Scientist: The target is a retroviral aspartyl protease from Chloroflexota.

Target sequence: MGEVVATLGIWAADGSRIENINMRVDTGASFSQLPGKTLRDLGWIPTLPRLRADLVDGTQTTVEVGEVRVRYGEESLTRLFVFGEEDCPKLLGSDTLQGLRLGVDPVNHVLIDIPTHR

Starting nanobody, numbered sequentially along the chain: QVQLQESGGGLVQAGGSLRLSCAASGRIFSIGAVGWFRQAPGKEREFVAAIFWNVRISYDADSVKGRFAISRDNAKNTVYLQMNSLKPEDTAVYYCAAMGPGGNLLLEERYDYWGQGTQVTVSS

Modelled complex:
């Protein structure tokens, strides 16, 4: 099964521009992730205090997390992002996909709209 | 609708421990995070600790960091607050609360569902 890549618009925090960023879709990741430098250059900061993350093997670490405004198509919304290391993978996670009402087409390796119950 | 039921409160001596439970029922799939808040007599309600429902990421307020630990048991749809090294200033009514997905779990106004509260009294 091939990699699914999508382009996500990341708003600058002051609303002045959108930067389109290619991201790997990772439905196993809860939060989306971008390099912290990339997000800070757009004016976003990790406004939450460092949060505790409990890993599966029982170890604990801390993560930087903040709200980032994103766009896909005509939809924009605010999602929590992990502010990762400079060379971290650019991940489009399940929290963002659900907020945008998107799913993965495993045959064509693309994102598709998911009907919602209104 | 999400319903939350706290339990585990009571009277304990300073230095002691209690474990609070918050059992969730109803539309469980709509929960994004569960938090604990407390209110002492004559004071504003304050944040204690919170945890995301579907990921092992949490936060403890500075006043309780190192003494309290929040956790969850998804098989039981229950969030726990282990309270150790209790002090008289921890005396309060403790509330659990739930919010939907995608948000700042530290902000009280993001929590739409609240339990009835459980009293914790720490004597010196």
């Amino acid at each position: 099964m091939g990699e699914v890549v999508a382009t996500l618009g990341i708003w600058a925090a002051d609303g002045s521009r959108i930067e389109n960023i290619n991201m790997r879709v990772d439905t196993g990741a809860s939060f989306s992730q971008l390099p912290g430098k990339t997000l800070r250059d757009l004016g976003w900061i990790p406004t939450l205090p460092r949060l505790r993350a409990d890993l599966v093997d029982g170890t604990q670490t801390t993560v930087e997390v903040g709200e980032v405004r994103v766009r896909y198509g005509e939809e924009s919304l605010t999602r929590l992002f992990v502010f990762g290391e400079e060379d971290c993978p650019k991940l489009l996670g399940s929290d963002t996909l659900q907020g945008l009402r998107l799913g993965v087409d495993p045959v064509n390796h693309v994102l598709i709209d998911i009907p919602t119950h209104r | 609708q999400v319903q939350l039921q706290e339990s585990g409160g009571g009277l304990v001596q300073a230095g002691g421990s209690l474990r609070l439970s918050c059992a969730a029922s109803g539309r469980i799939f709509s929960i994004g995070a569960v938090g604990w808040f407390r209110q002492a007599p004559g004071k504003e309600r304050e944040f204690v600790a919170a945890i995301f429902w579907n990921v092992r990421i949490s936060y403890d307020a500075d006043s309780v960091k190192g003494r309290f630990a929040i956790s969850r048991d998804n098989a039981k749809n229950t969030v726990y607050l282990q309270m150790n090294s209790l002090k008289p200033e921890d005396t309060a009514v403790y509330y659990c609360a739930a919010m939907g997905p995608g948000g700042n779990l530290l902000l009280e106004e993001r929590y739409d569902y609240w339990g009835q509260g459980t009293q914790v009294t720490v004597s010196s």

All structures and binding outcomes here are computed predictions, not measurements.

The first round is Y59->N in the binder's CDR2, where the tyrosine rests against target P49 and L51. Does this change compromise recognition of the target?

Colleague: Yes, predicted recognition is compromised, so the starting design remains the parent sequence. The variant has no reliable placement on the target. Asparagine is probably too small and polar to replace a ring lying on those nonpolar residues.

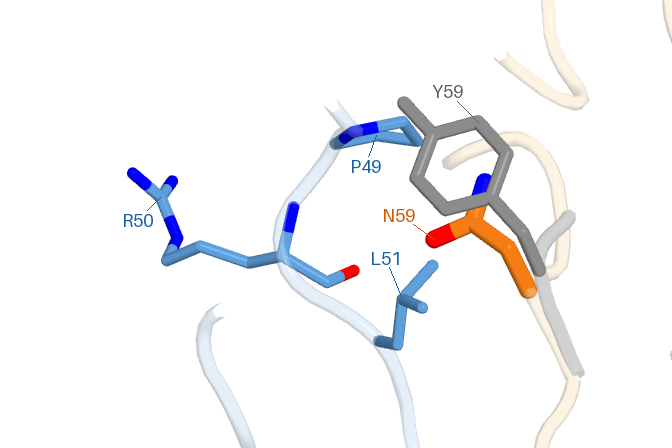
Y59->N beside target P49, R50 and L51, with the old side chain gray, the new one orange and target residues blue. The close-ups each come from a single predicted structure, whose polar contacts are dashed; the discussion ignores those that don't recur across predictions.

Scientist: Binder S58 makes a backbone-to-backbone hydrogen bond with target R52, and its side chain bonds to that residue too. Estimate whether S58->V improves, impairs or maintains binding.

Colleague: It is predicted to impair binding, and serine stays. The new contacts are uncertain, but valine has no hydroxyl, so losing the side-chain hydrogen bond is a plausible cause.

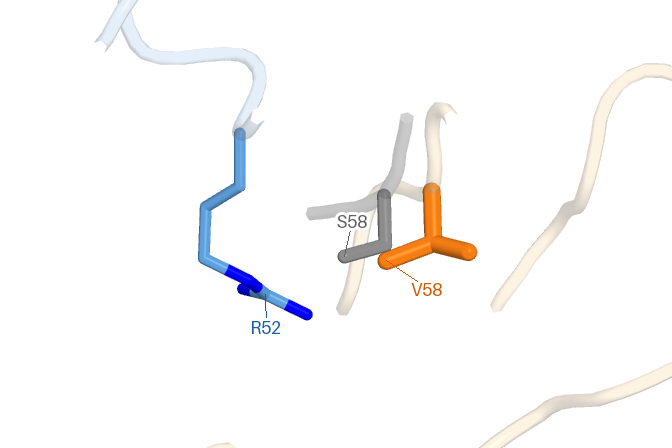
S58->V beside target R52.

Scientist: Binder I28 in CDR1 and L105 in CDR3 have no consistent contact with the target. Is I28->T with L105->I harmful or helpful to the complex?

Colleague: Harmful, in the prediction, so neither is kept. The variant cannot be placed with confidence. The contacts don't explain the loss, and either change could be responsible.

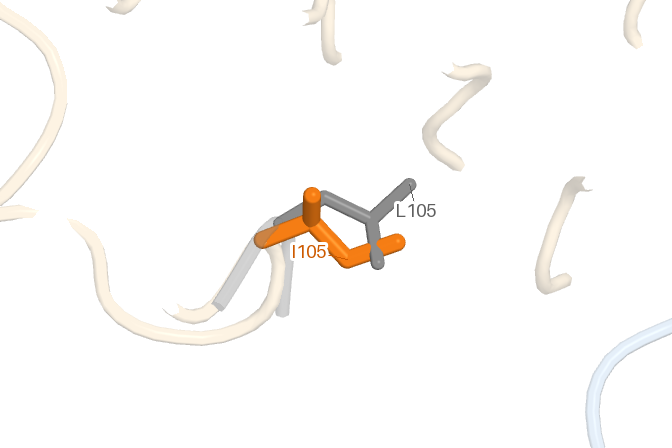
L105->I, with no target residue near enough to draw.

Scientist: Binder R56 in CDR2 lies against target D54, and their backbones share a hydrogen bond. For the R56->Y variant, which way does binding move?

Colleague: Downward: modelled binding deteriorates, and the parent sequence stands. No dependable pose emerges. A flexible, positive arginine probably suits the acidic D54 better than a stiff, neutral ring does.

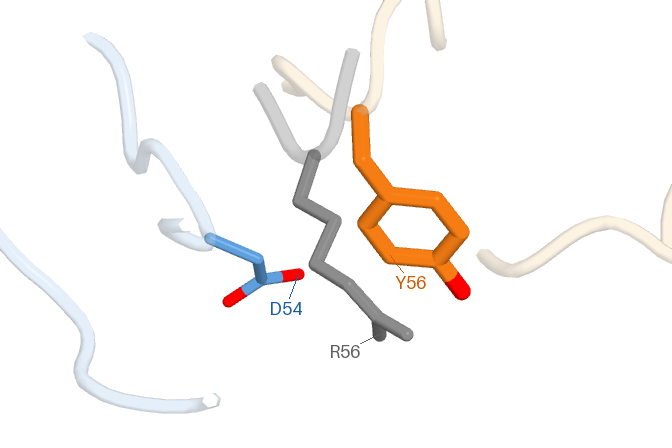
R56->Y beside target D54.

Scientist: In CDR3, binder G102 only grazes target R79 and D95. What happens to binding if we go with G102->S?

Colleague: It is predicted to improve, and S102 enters the parent sequence. The serine just brushes target L80, while binder L106 loses its contact with target L48. Those contacts hardly account for the gain, though replacing glycine may steady the loop.

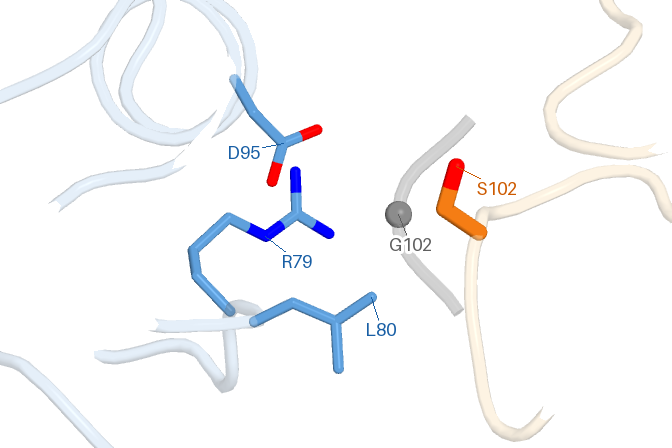
G102->S with target R79, L80 and D95.

Scientist: Binder R56 still pairs with target D54, and G103 in CDR3 lightly touches target E67 and L80. Is R56->M together with G103->K expected to increase affinity?

Colleague: No, a large decrease is expected, and both are dropped. There is no trustworthy pose to inspect. Methionine removes a positive charge near D54 and lysine adds bulk to CDR3, but this round cannot separate their effects.

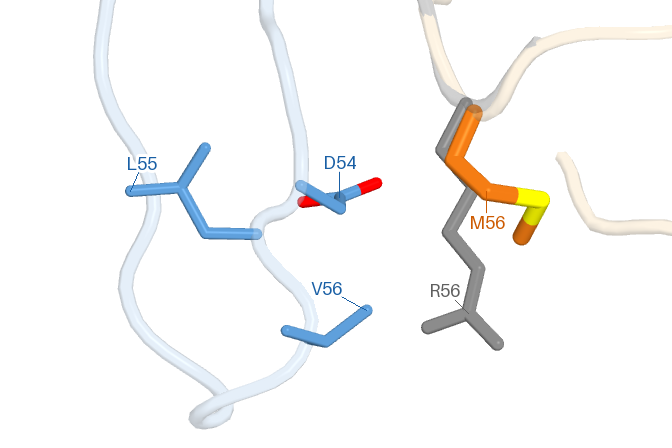
R56->M laid onto the earlier design's pose, with target D54, L55 and V56.

Scientist: Take G103->K alone, replacing that same glycine beside target E67 and L80. Does it compromise recognition?

Colleague: Yes, predicted recognition is severely compromised, so the parent sequence is unchanged. The pose is again uncertain. Lysine alone could account for the previous loss. Although E67 offers an opposite charge, the loop in this particular sequence may not accommodate a long, positive side chain.

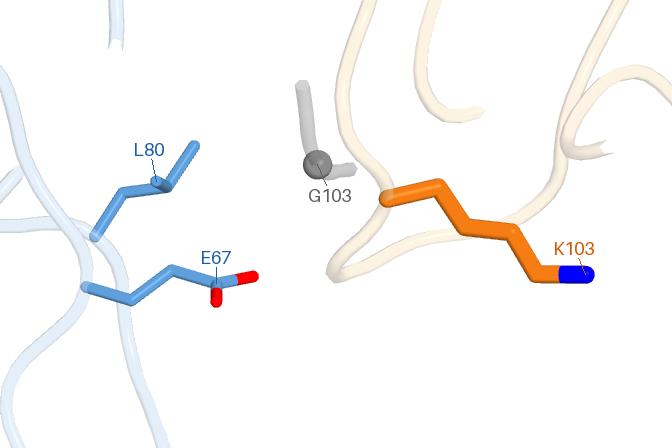
G103->K laid onto the earlier design's pose, with target E67 and L80.

Scientist: Binder I57 in CDR2 nestles among target F31, L51, A53 and V63. Would you estimate that I57->P improves, impairs or maintains binding?

Colleague: It is expected to impair binding greatly, and isoleucine stays. The variant finds no convincing placement. Proline would probably fill this hydrophobic patch poorly, and it could distort the backbone between binder R56 and S58, both of which hydrogen-bond to a target strand.

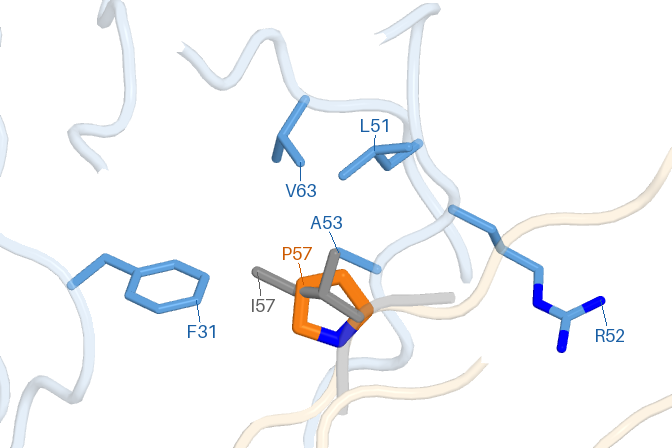
I57->P laid onto the earlier design's pose, with target F31, L51, R52, A53 and V63.

Scientist: Also in CDR2, binder F52 contacts target F31 and L80, while binder V55 contacts target S30 and F31. Is F52->Y with V55->G harmful or helpful to the complex?

Colleague: Very harmful, as modelled, so the pair is discarded. The new contacts can't be read reliably. Glycine removes the side chain covering S30 and F31, and tyrosine adds a hydroxyl near nonpolar residues. On this round alone, either might be the cause.

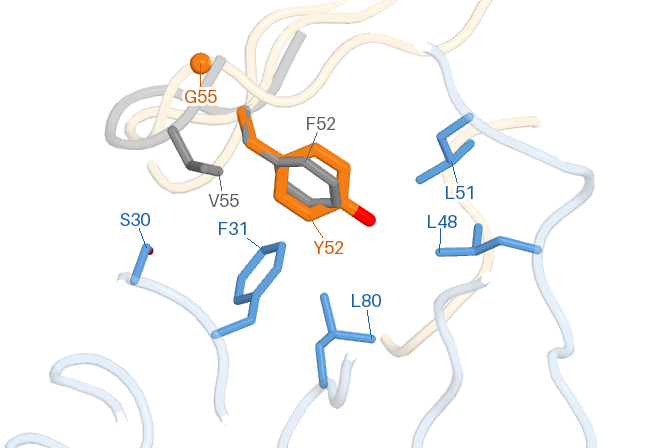
F52->Y and V55->G laid onto the earlier design's pose, with target S30, F31, L48, L51 and L80.

Scientist: Now F52->Y, at that contact with target F31 and L80, comes with F29->H, at a CDR1 position that makes no lasting target contact. In which direction does binding move?

Colleague: Upward: predicted binding improves, and both join the parent sequence. Y52 still sits against F31 and L80, and H29 gains no stable contact, so the source of the gain is unclear. Since tyrosine is tolerated here, V55->G looks the likelier cause of the previous loss.

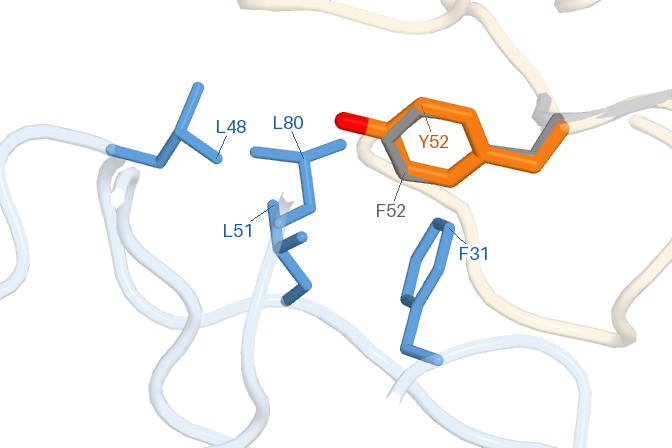
F52->Y with target F31, L48, L51 and L80.

Scientist: In this parent sequence, binder G103 skims target L80, and R110, also in CDR3, forms a salt bridge with target E67. What happens to binding with G103->K plus R110->S?

Colleague: It improves in the prediction, and both are carried forward. K103 only skims L80, and S110 gives up the salt bridge without a steady replacement. However, binder S102 now leans on target R79 and hydrogen-bonds to target D95 and the L80 backbone.

Perhaps removing one positive charge while adding another lets the loop settle differently. Neither change can take the credit alone, and H29 and Y52 have also arrived since lysine fared so poorly.

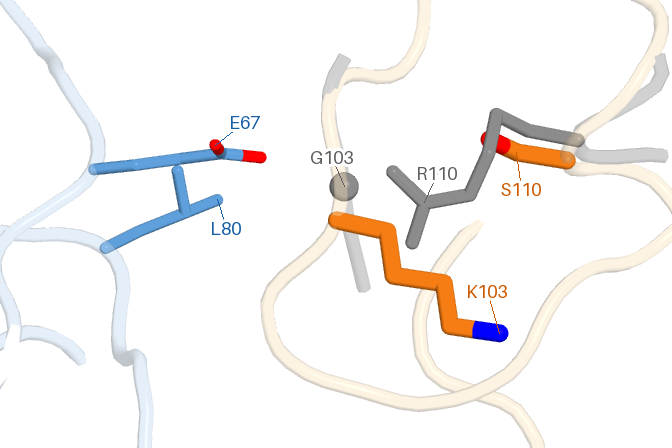
G103->K and R110->S with target E67 and L80.

Scientist: Binder S110 now has no persistent partner on the target. Is S110->N expected to increase affinity?

Colleague: Yes, an increase is expected, and N110 goes into the parent sequence. It has no persistent partner either, but binder S102 gains a hydrogen bond to target R79, and binder L106 returns to target L48. Binder Y59 and L106 both lose contact with target P49. The effect seems indirect, perhaps through a shift in how CDR3 sits.

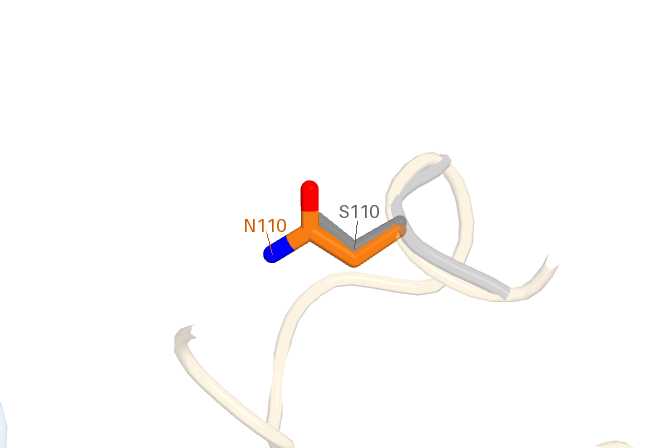
S110->N, with no target residue near enough to draw.

Scientist: Binder R56 retains its packing and backbone hydrogen bond with target D54. Does R56->G compromise recognition?

Colleague: Yes, computed recognition is compromised, so arginine stays. Glycine preserves the backbone bond but loses the packing. Together with the tyrosine result, that suggests the arginine side chain itself contributes, through its reach, its charge or both.

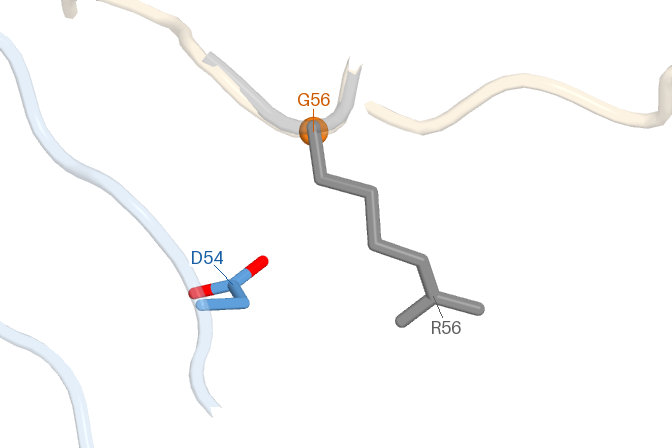
R56->G beside target D54.

Scientist: Binder N104 in CDR3 rests on target L48. Estimate whether N104->S improves, impairs or maintains binding.

Colleague: It is predicted to impair binding sharply and is not kept. Serine still reaches L48, while binder Y59 loses contact with target R50. The shorter side chain may alter how the binder seats, but these modest differences don't fully explain so large a loss.

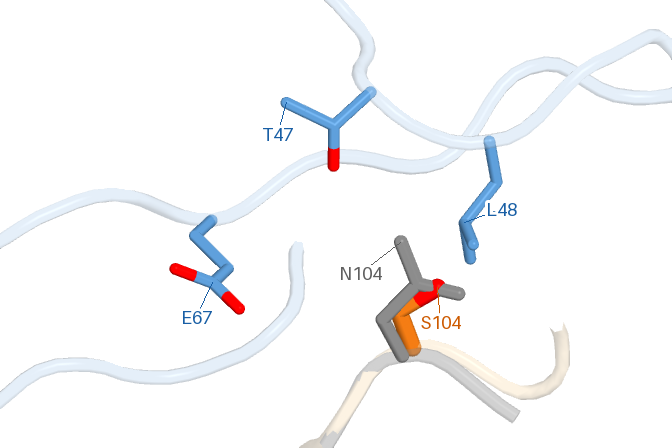
N104->S with target T47, L48 and E67.

Scientist: Binder S102 lies against target R79 and hydrogen-bonds to it, to D95 and to the L80 backbone. Is S102->R harmful or helpful to the complex?

Colleague: Strongly harmful, according to the prediction, and serine stays. The variant has no well-defined pose. Arginine is probably too long to reproduce those close hydrogen bonds, and it would put a positive charge beside R79.

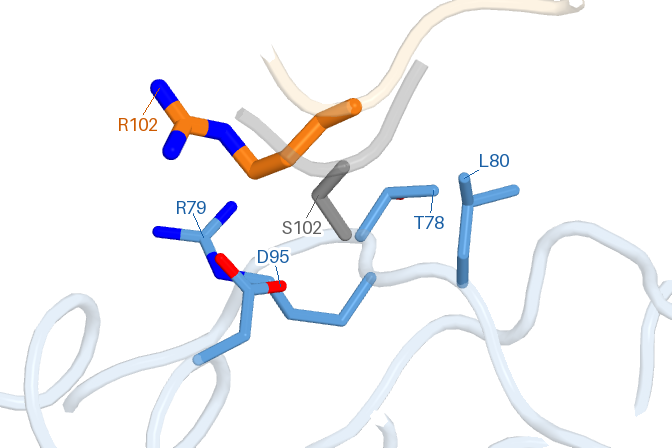
S102->R with target T78, R79, L80 and D95.

Scientist: Which design is best overall?

Colleague: The parent sequence from round twelve, which carries F29->H, F52->Y, G102->S, G103->K and R110->N relative to the start. Its predicted binding is far better than the starting design's, and its interface is modelled with confidence.

Final sequence: QVQLQESGGGLVQAGGSLRLSCAASGRIHSIGAVGWFRQAPGKEREFVAAIYWNVRISYDADSVKGRFAISRDNAKNTVYLQMNSLKPEDTAVYYCAAMGPSKNLLLEENYDYWGQGTQVTVSS

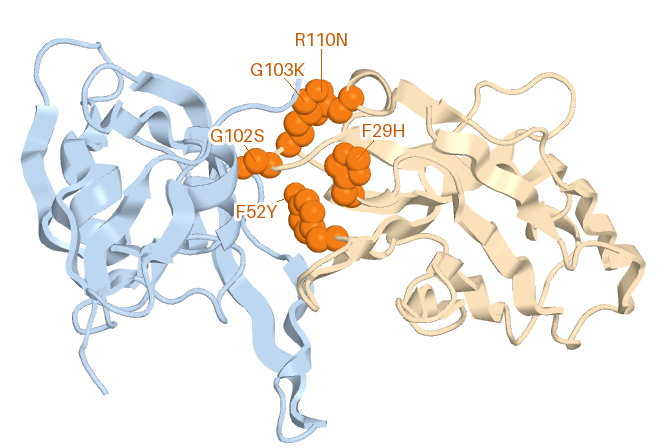
The whole final complex, with the target pale blue, the binder pale orange and side chains that differ from the start as orange spheres.

Scientist: What does this target want from a binder?

Colleague: The predictions favor a CDR2 whose backbone pairs with the target strand at R52 and D54, with arginine at binder position 56 and a small hydroxyl side chain at 58. Binder framework residue D60 adds a salt bridge to target R52. Alongside, they favor nonpolar cover from the binder: an aromatic ring at 52 on target F31 and L80, valine at 55 on S30 and F31, isoleucine at 57 among F31, L51, A53 and V63, and tyrosine at 59 on R50 and L51.

In CDR3, they favor a small, polar serine at 102 that bonds to target R79, L80 and D95, with binder N104 and L106 against target L48. Lysine at 103 is favored only in the company of other changes, and the salt bridge from 110 to target E67 appears dispensable in that setting.

They argue against proline at 57, valine at 58, arginine at 102, replacing R56, and shrinking the side chains at 59, 104 and probably 55.